# Side-chain swaps in a nanobody designed against a DUF4911 protein

The target was a DUF4911 domain-containing protein from a Deltaproteobacteria bacterium, and its site was a mostly helical surface with adjoining loops. All structures and binding outcomes described here were computed, not measured.

Target sequence: MESTVQYYRVDRRQIGFLKFILEACDGIVTMSTVDAGLGLISLKIPPGCEGEVTGIMKDLQKDIFMEPFDFRSCCPNI

Starting nanobody (VHH) sequence: QVQLQESGGGLVQAGGSLRLSCTYSGQISSSAVVGWFRQAPGKERETVATIRWSSGSTQYADAVKGRFTISRDNAKDTVYLEMNSLKPEDTAVYYCASIRYESYGRLELNWGQGTQVTVSS

Modelled complex:
Amino acid sequence: MESTVQYYRVDRRQIGFLKFILEACDGIVTMSTVDAGLGLISLKIPPGCEGEVTGIMKDLQKDIFMEPFDFRSCCPNI
Amino acid sequence: QVQLQESGGGLVQAGGSLRLSCTYSGQISSSAVVGWFRQAPGKERETVATIRWSSGSTQYADAVKGRFTISRDNAKDTVYLEMNSLKPEDTAVYYCASIRYESYGRLELNWGQGTQVTVSS
């Protein structure tokens, strides 16, 4: 089974704080910064952890601007 | 729930050094991350340094690399921030925080009350 990758566009000023928070969740998600200027991050999620990660992101969304980002709809050939 | 209290702030001349302490009560989980943050007047809070509890791995903001060191002493229930070569731009309220993942999507985030650091030229 393979990990899934989800993308979010976030308030770029909060990327450091998000990294701090998600580092505590490294058993179920790994965050990478794709483009700091655009506020674009990726989440690599092991199989079976998607529900927990969705819950975490939904809770964080209450305090931090973020939206799911579909990289393929922006760049269809990637 | 972990409670955190910062100490060691104060007034220091530029080029000087200061060590902040964050004393915690309760037990910090091996899965937790502890960090120092700062907020200057009129500015957003920013991450300064973090330490991962399980490995002791550290990360630093670019503005403080080579000047600040985060460390811990589990025997004293304390996390430190050693600040060297201080600049007036380092003036801020410094906060200690801990975050751990519980389960089922729940996070435990705890903040200290902050300690003022003022660096005069």

Numbering is sequential along each chain rather than by an antibody scheme. The target site combined hydrophobic residues (Phe17, Phe20, Ile21, Ala24, Cys25, Ile28, Ile56) with charged ones, including Arg13, Lys19, Glu23, Asp26 and Glu52. All swaps were in the binder, and each variant was built on and compared with the best design so far.

## 1. L107I/L109F

In CDR3, Leu107 rested against target Ile21, while Leu109 grazed target Phe17 and Phe20. The modelled interface deteriorated sharply, and no reliable binding pose emerged. Altered branching or aromatic bulk may have spoiled the fit, but the swaps were not separated.

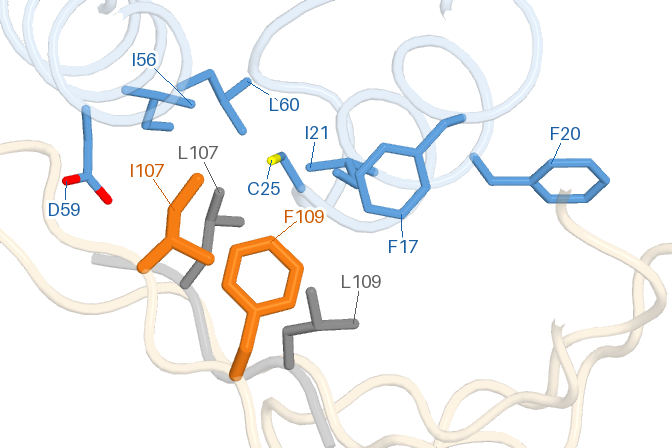
L107I/L109F near target Phe17, Phe20 and Ile21, with old side chains gray, new ones orange and target residues blue. In every panel, a dashed line is a polar contact in that particular model; the description keeps to bonds found in a majority of the models.

## 2. R100I

Arg100 in CDR3 made only marginal contact with target Ala24. Isoleucine was predicted to be highly damaging, leaving the binder's placement uncertain. So faint a contact does not explain the loss; an effect on loop shape is possible.

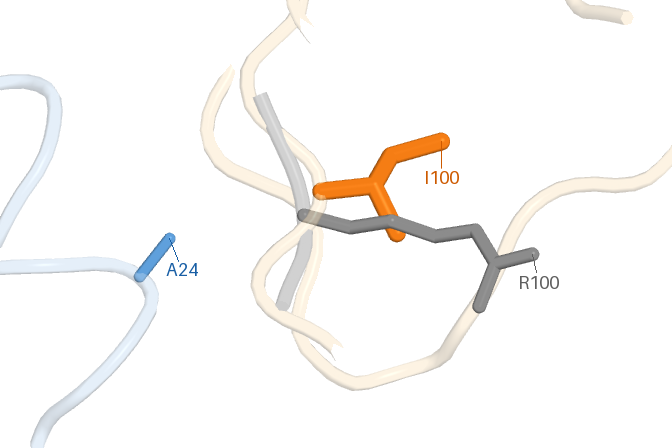
R100I overlaid on the earlier pose, beside target Ala24.

## 3. R52K

Arg52 in CDR2 lay against target Glu23 and Asp26, hydrogen-bonding to the former's backbone and forming a salt bridge with the latter. Lysine was expected to enhance affinity and was carried forward. It kept both polar interactions without the packing, suggesting that a slimmer cation suited this acidic edge.

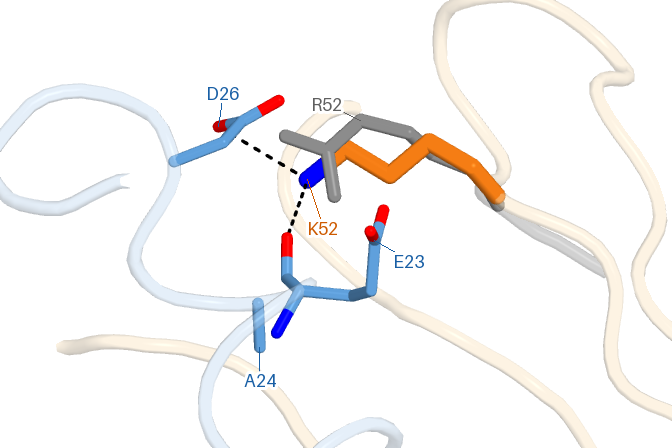
R52K with target Glu23, Ala24 and Asp26.

## 4. R100V

Valine replaced binder Arg100, which skimmed target Ala24. The modelled interaction became far weaker, with no dependable pose. Like isoleucine, valine is uncharged and β-branched, so the loop may have needed arginine's polarity or backbone preferences.

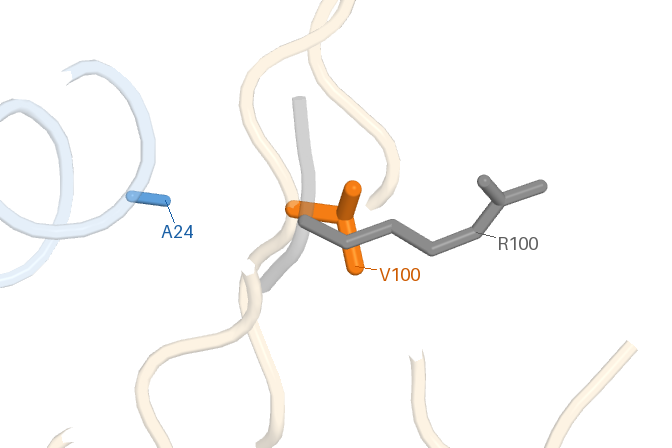
R100V overlaid on the earlier pose, beside target Ala24.

## 5. S98H/Y101W

In CDR3, Ser98 brushed target Phe20, whereas Tyr101 contacted target Cys25, Ile28 and Ile56 and hydrogen-bonded to Glu52. The pair was expected to hurt considerably, and the complex could not be modelled confidently. Both side chains grew and the tyrosine hydroxyl disappeared, making crowding or a lost bond plausible.

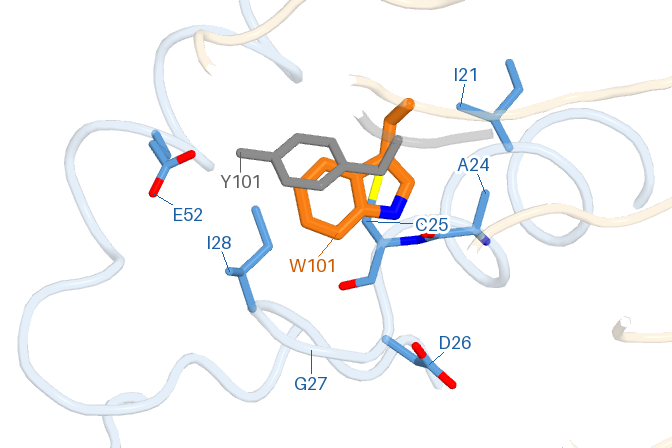
Y101W superposed on the earlier pose, near target Cys25, Ile28 and Glu52.

## 6. A97P/S98E/I99L/L107G

Binder Ala97 and Ser98 lightly touched target Phe20. Binder Ile99 covered target Phe20, Ile21 and Ala24, and binder Leu107 also met Ile21. These CDR3 swaps were predicted to be severely damaging, and gave no credible pose. Proline restricts a backbone and glycine loosens it, so the loop may have changed shape, although no single swap could be blamed.

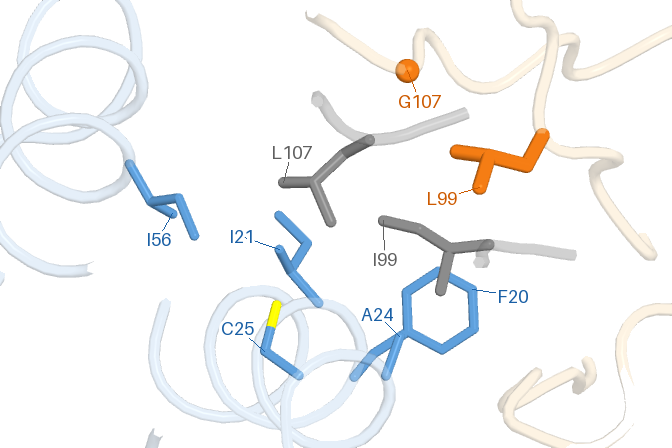
I99L/L107G overlaid on the earlier pose, near target Phe20, Ile21 and Ala24.

## 7. I99D

Aspartate replaced binder Ile99, which sat on target Phe20, Ile21 and Ala24. This was expected to reduce affinity greatly. No trustworthy pose remained, probably because burying a carboxylate against nonpolar side chains strips away its water without supplying a partner.

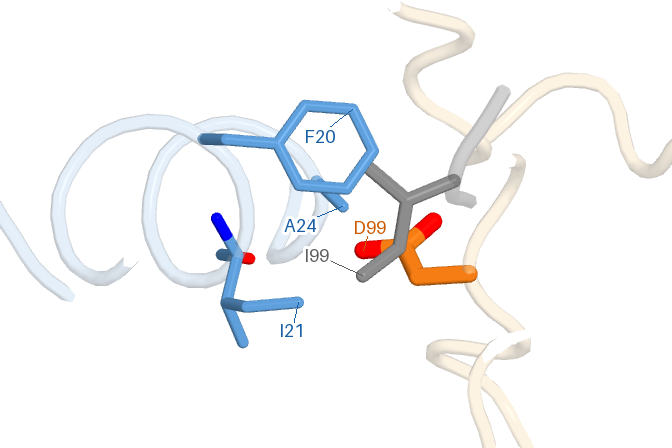
I99D with target Phe20, Ile21 and Ala24.

## 8. V33A/K52R/S98D/L109I

Val33 in CDR1 contacted target Phe20, Glu23 and Ala24, and binder Lys52 engaged target Glu23 and Asp26. In CDR3, Ser98 grazed target Phe20, while Leu109 now packed against target Phe17 and Phe20. The modelled interface deteriorated greatly, and its geometry became uncertain. Lost packing or a new charge near the hydrophobic patch could have contributed.

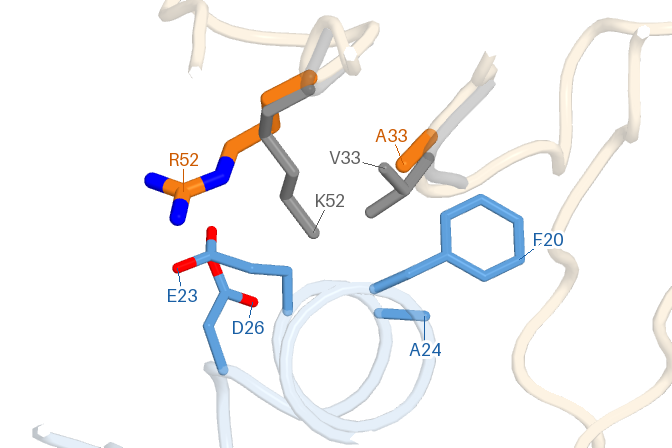
V33A/K52R superposed on the earlier pose, near target Phe20, Glu23 and Asp26.

## 9. V34I/R100L

Binder Val34 and Arg100 only just reached target Phe20 and Ala24, respectively. The predicted effect was very damaging, with no convincing pose. Leucine is not β-branched, so losing arginine seemed the common problem at position 100, although V34I may also have mattered.

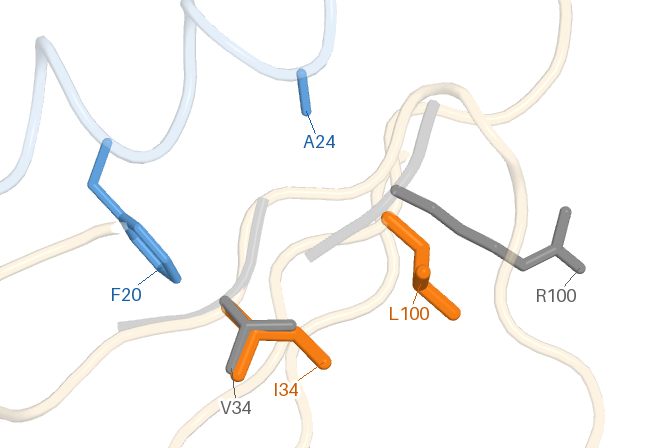
V34I/R100L overlaid on the earlier pose, beside target Phe20 and Ala24.

## 10. Y101F

This swap removed only the hydroxyl of binder Tyr101, which bonded to target Glu52 while the ring met target Cys25, Ile28 and Ile56. The modelled interaction grew much weaker, and the binder could not be placed reliably. The hydrogen bond therefore probably helped anchor CDR3.

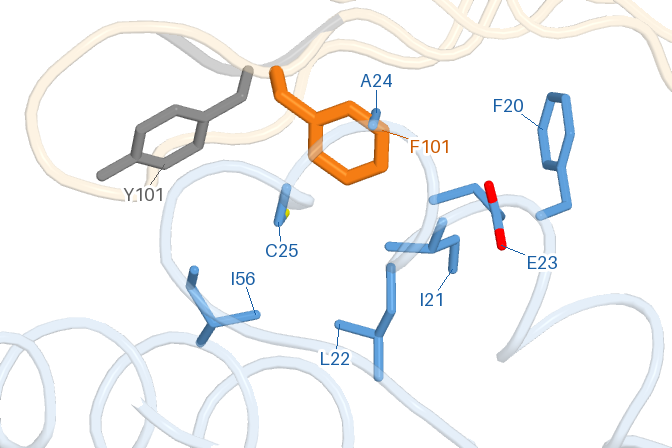
Y101F superposed on the earlier pose, near target Ala24, Cys25 and Ile56.

## 11. V34F/I99V

Val34 in CDR1 skimmed target Phe20, and binder Ile99 lay across target Phe20, Ile21 and Ala24. The modelled interface improved, and both swaps were kept. Val99 preserved the packing, Phe34 remained marginal, and binder Leu107 gained contact with target Cys25. The smaller valine may have let CDR3 settle, or Phe34 may have acted within the nanobody; their contributions were not isolated.

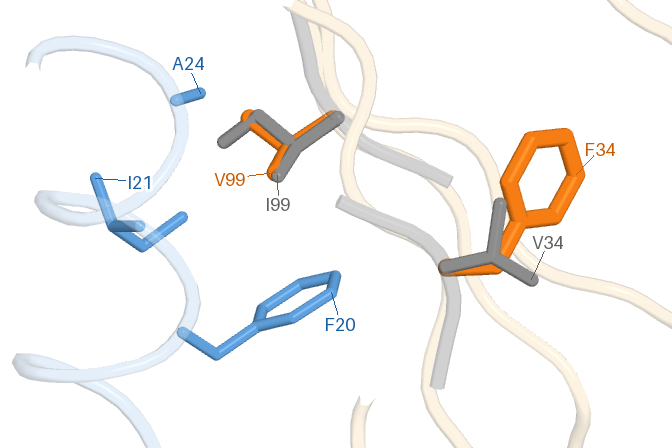
V34F/I99V with target Phe20, Ile21 and Ala24.

## 12. E102L/S103G/Y104S/E108D

In CDR3, Glu102 and Glu108 had no persistent target contacts, Ser103 brushed target Glu52, and Tyr104 bonded to it through the main chain. The combination was predicted to be advantageous and became the best design so far. Ser104 retained the bond, which needed no aromatic ring. The unchanged contacts did not explain the gain, though less negative charge near target Glu52 or an easier turn might.

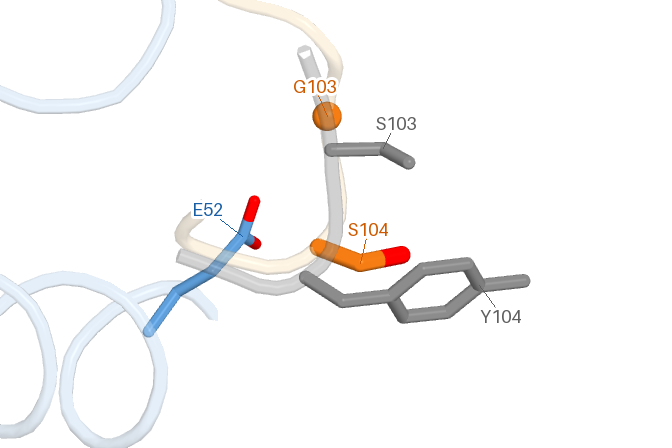
S103G/Y104S beside target Glu52.

## 13. V33N/V99Y

Both binder valines contacted target Phe20 and Ala24, with Val33 also meeting target Glu23 and Val99 target Ile21. A large reduction in affinity was expected, and no pose was well supported. A polar amide, a bulky ring or both probably suited this close hydrophobic packing poorly.

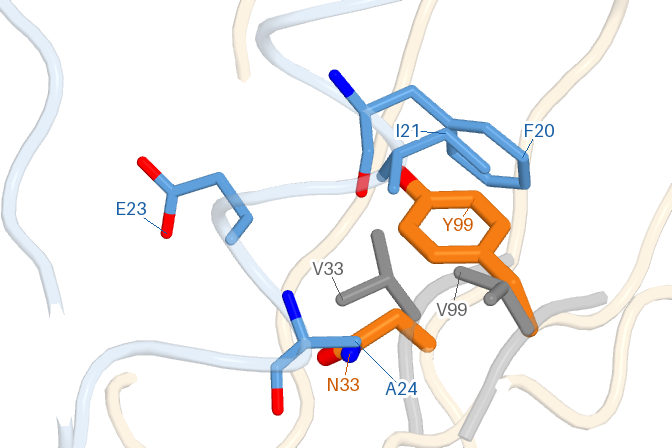
V33N/V99Y overlaid on the earlier pose, near target Phe20, Ile21 and Ala24.

## 14. S29A

Ser29 in CDR1 made no lasting contact with the target. Alanine was predicted to be tolerated, with little change, and was not adopted. It also stayed clear of the target, which probably explained the neutrality.

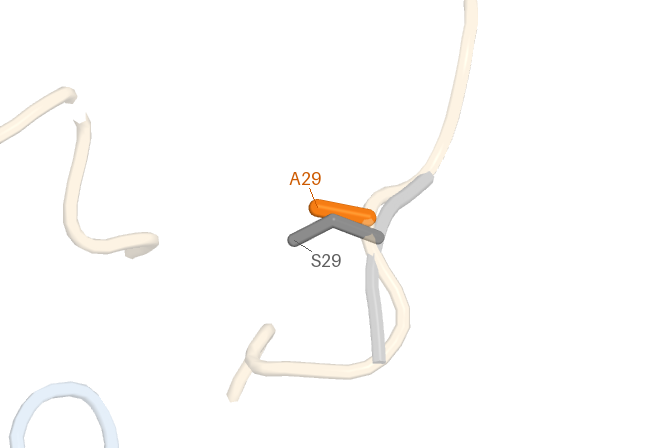
S29A, with no target residue close enough to draw.

## 15. K52R/L102S

Binder Lys52 bonded to the target's Glu23 backbone and Asp26 side chain, while binder Leu102 had no regular partner. The modelled interaction got weaker, so both original residues stayed. Arg52 kept the polar bonds and packed against Glu23, but packing was lost between binder Gln59 and target Lys19, and between binder Leu109 and target Phe20. Arginine may have shifted the binder, consistent with variant 3, though L102S could have shared responsibility.

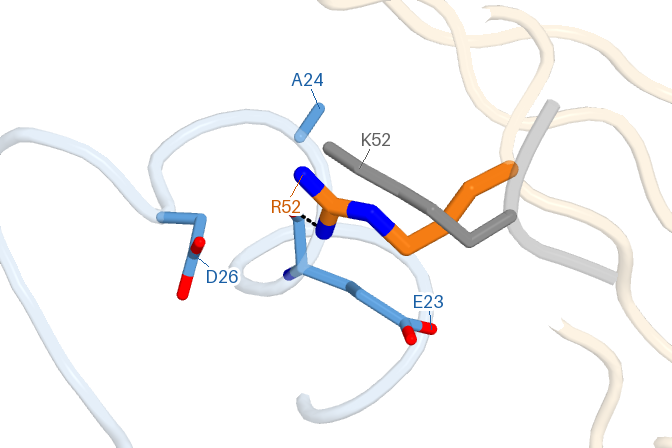
K52R with target Glu23, Ala24 and Asp26.

## 16. Q59Y

Gln59 in CDR2 leaned on target Lys19 and hydrogen-bonded to Glu23. The modelled interface held roughly level, and the swap was not kept. Tyr59 packed against target Gly16 and Lys19 without the bond, while binder Leu109 lost its packing on target Phe17. Gains and losses apparently cancelled.

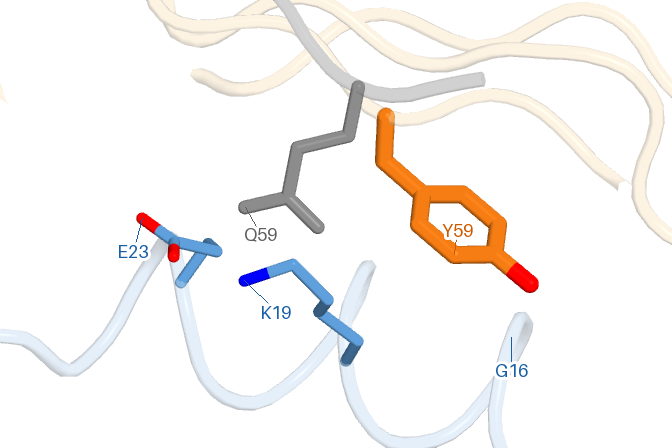
Q59Y with target Gly16, Lys19 and Glu23.

## 17. V33M/G35L

In CDR1, Val33 rested on target Phe20, Glu23 and Ala24, and Gly35 scarcely reached Phe20. These swaps were expected to hurt badly, leaving no reliable arrangement of the complex. Both added bulk, possibly taking space needed by the target's Phe20 ring.

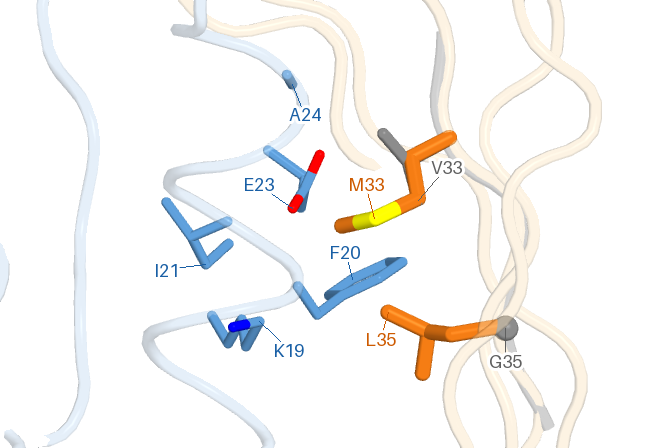
V33M/G35L superposed on the earlier pose, near target Phe20, Glu23 and Ala24.

## 18. V33T/T50A/K52N/Y101N

Binder Val33 and Thr50 packed against target Phe20, with Val33 also meeting Glu23 and Ala24. Binder Lys52 engaged target Glu23 and Asp26, and binder Tyr101 reached target Cys25, Ile28 and Glu52. The modelled interface deteriorated severely.

Thr33 kept only target Phe20, Ala50 hardly touched it, and Asn52 lost both polar bonds. Asn101 retained target Cys25 and the Glu52 bond but lost Ile28. Binder Leu107 moved from target Ile21 to Ile56, and binder Leu109 lost target Phe17. The damage probably reflected this widespread erosion.

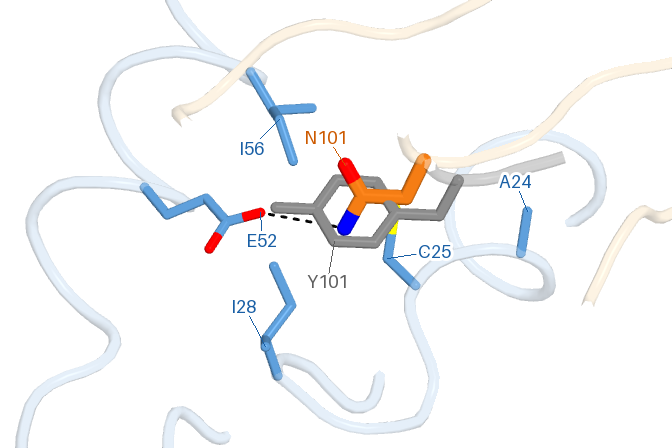
Y101N with target Cys25, Ile28 and Glu52.

## 19. Q59Y/G105K

Binder Gln59 contacted target Lys19 and Glu23, while the backbone of Gly105 in CDR3 bonded to target Glu52. The pair was predicted to be tolerated without clear benefit and was not retained. Tyr59 kept only Lys19. Lys105 preserved the backbone bond and packed against target Glu52 and Gly55, and binder Tyr101 gained packing on Glu52. Since Q59Y alone was neutral, these extra contacts seemed to add little.

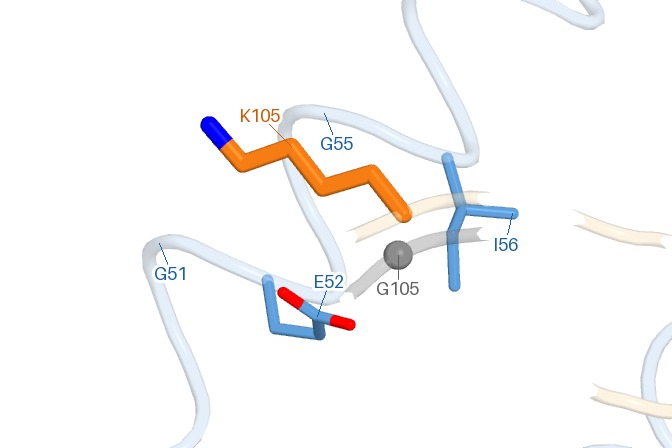
G105K with target Glu52 and Gly55.

## The resulting design and the target's preferences

The overall best was variant 12, carrying V34F/R52K/I99V/E102L/S103G/Y104S/E108D. Its modelled interface was far better than the starting one and was predicted with moderate confidence.

Final sequence: QVQLQESGGGLVQAGGSLRLSCTYSGQISSSAVFGWFRQAPGKERETVATIKWSSGSTQYADAVKGRFTISRDNAKDTVYLEMNSLKPEDTAVYYCASVRYLGSGRLDLNWGQGTQVTVSS

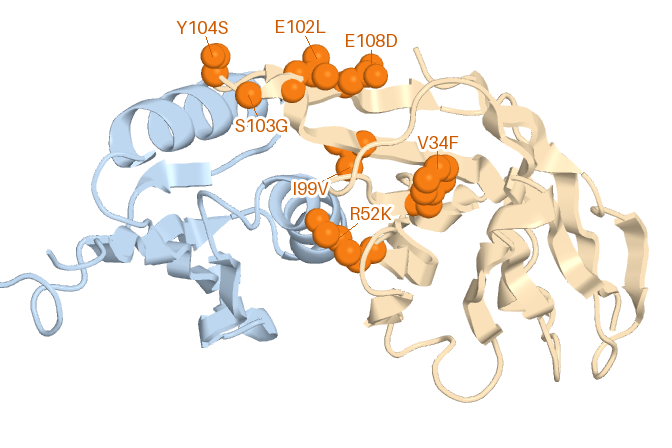
The final complex, with the target pale blue, the binder pale orange and side chains differing from the start as orange spheres.

The predictions favored close hydrophobic packing over target Phe17, Phe20, Ile21 and Ala24. The binder supplied compact valines at 33 and 99 and leucines at 107 and 109, supported by Thr50, Ala97 and the untested framework aromatics Phe37 and Trp111. At the rim, they favored binder lysine at 52 for target Glu23 and Asp26, and tyrosine at 101, with its hydroxyl, for target Glu52. Binder positions 104 and 105 bonded to Glu52 through their backbones and accepted different side chains, as did positions 29 and 59.

The predictions argued against aspartate at binder position 99, phenylalanine at 101 and aliphatic replacements for Arg100, despite its slight target contact. Less certainly, because those swaps came in combinations, they also disfavored added bulk or polarity directly against target Phe20.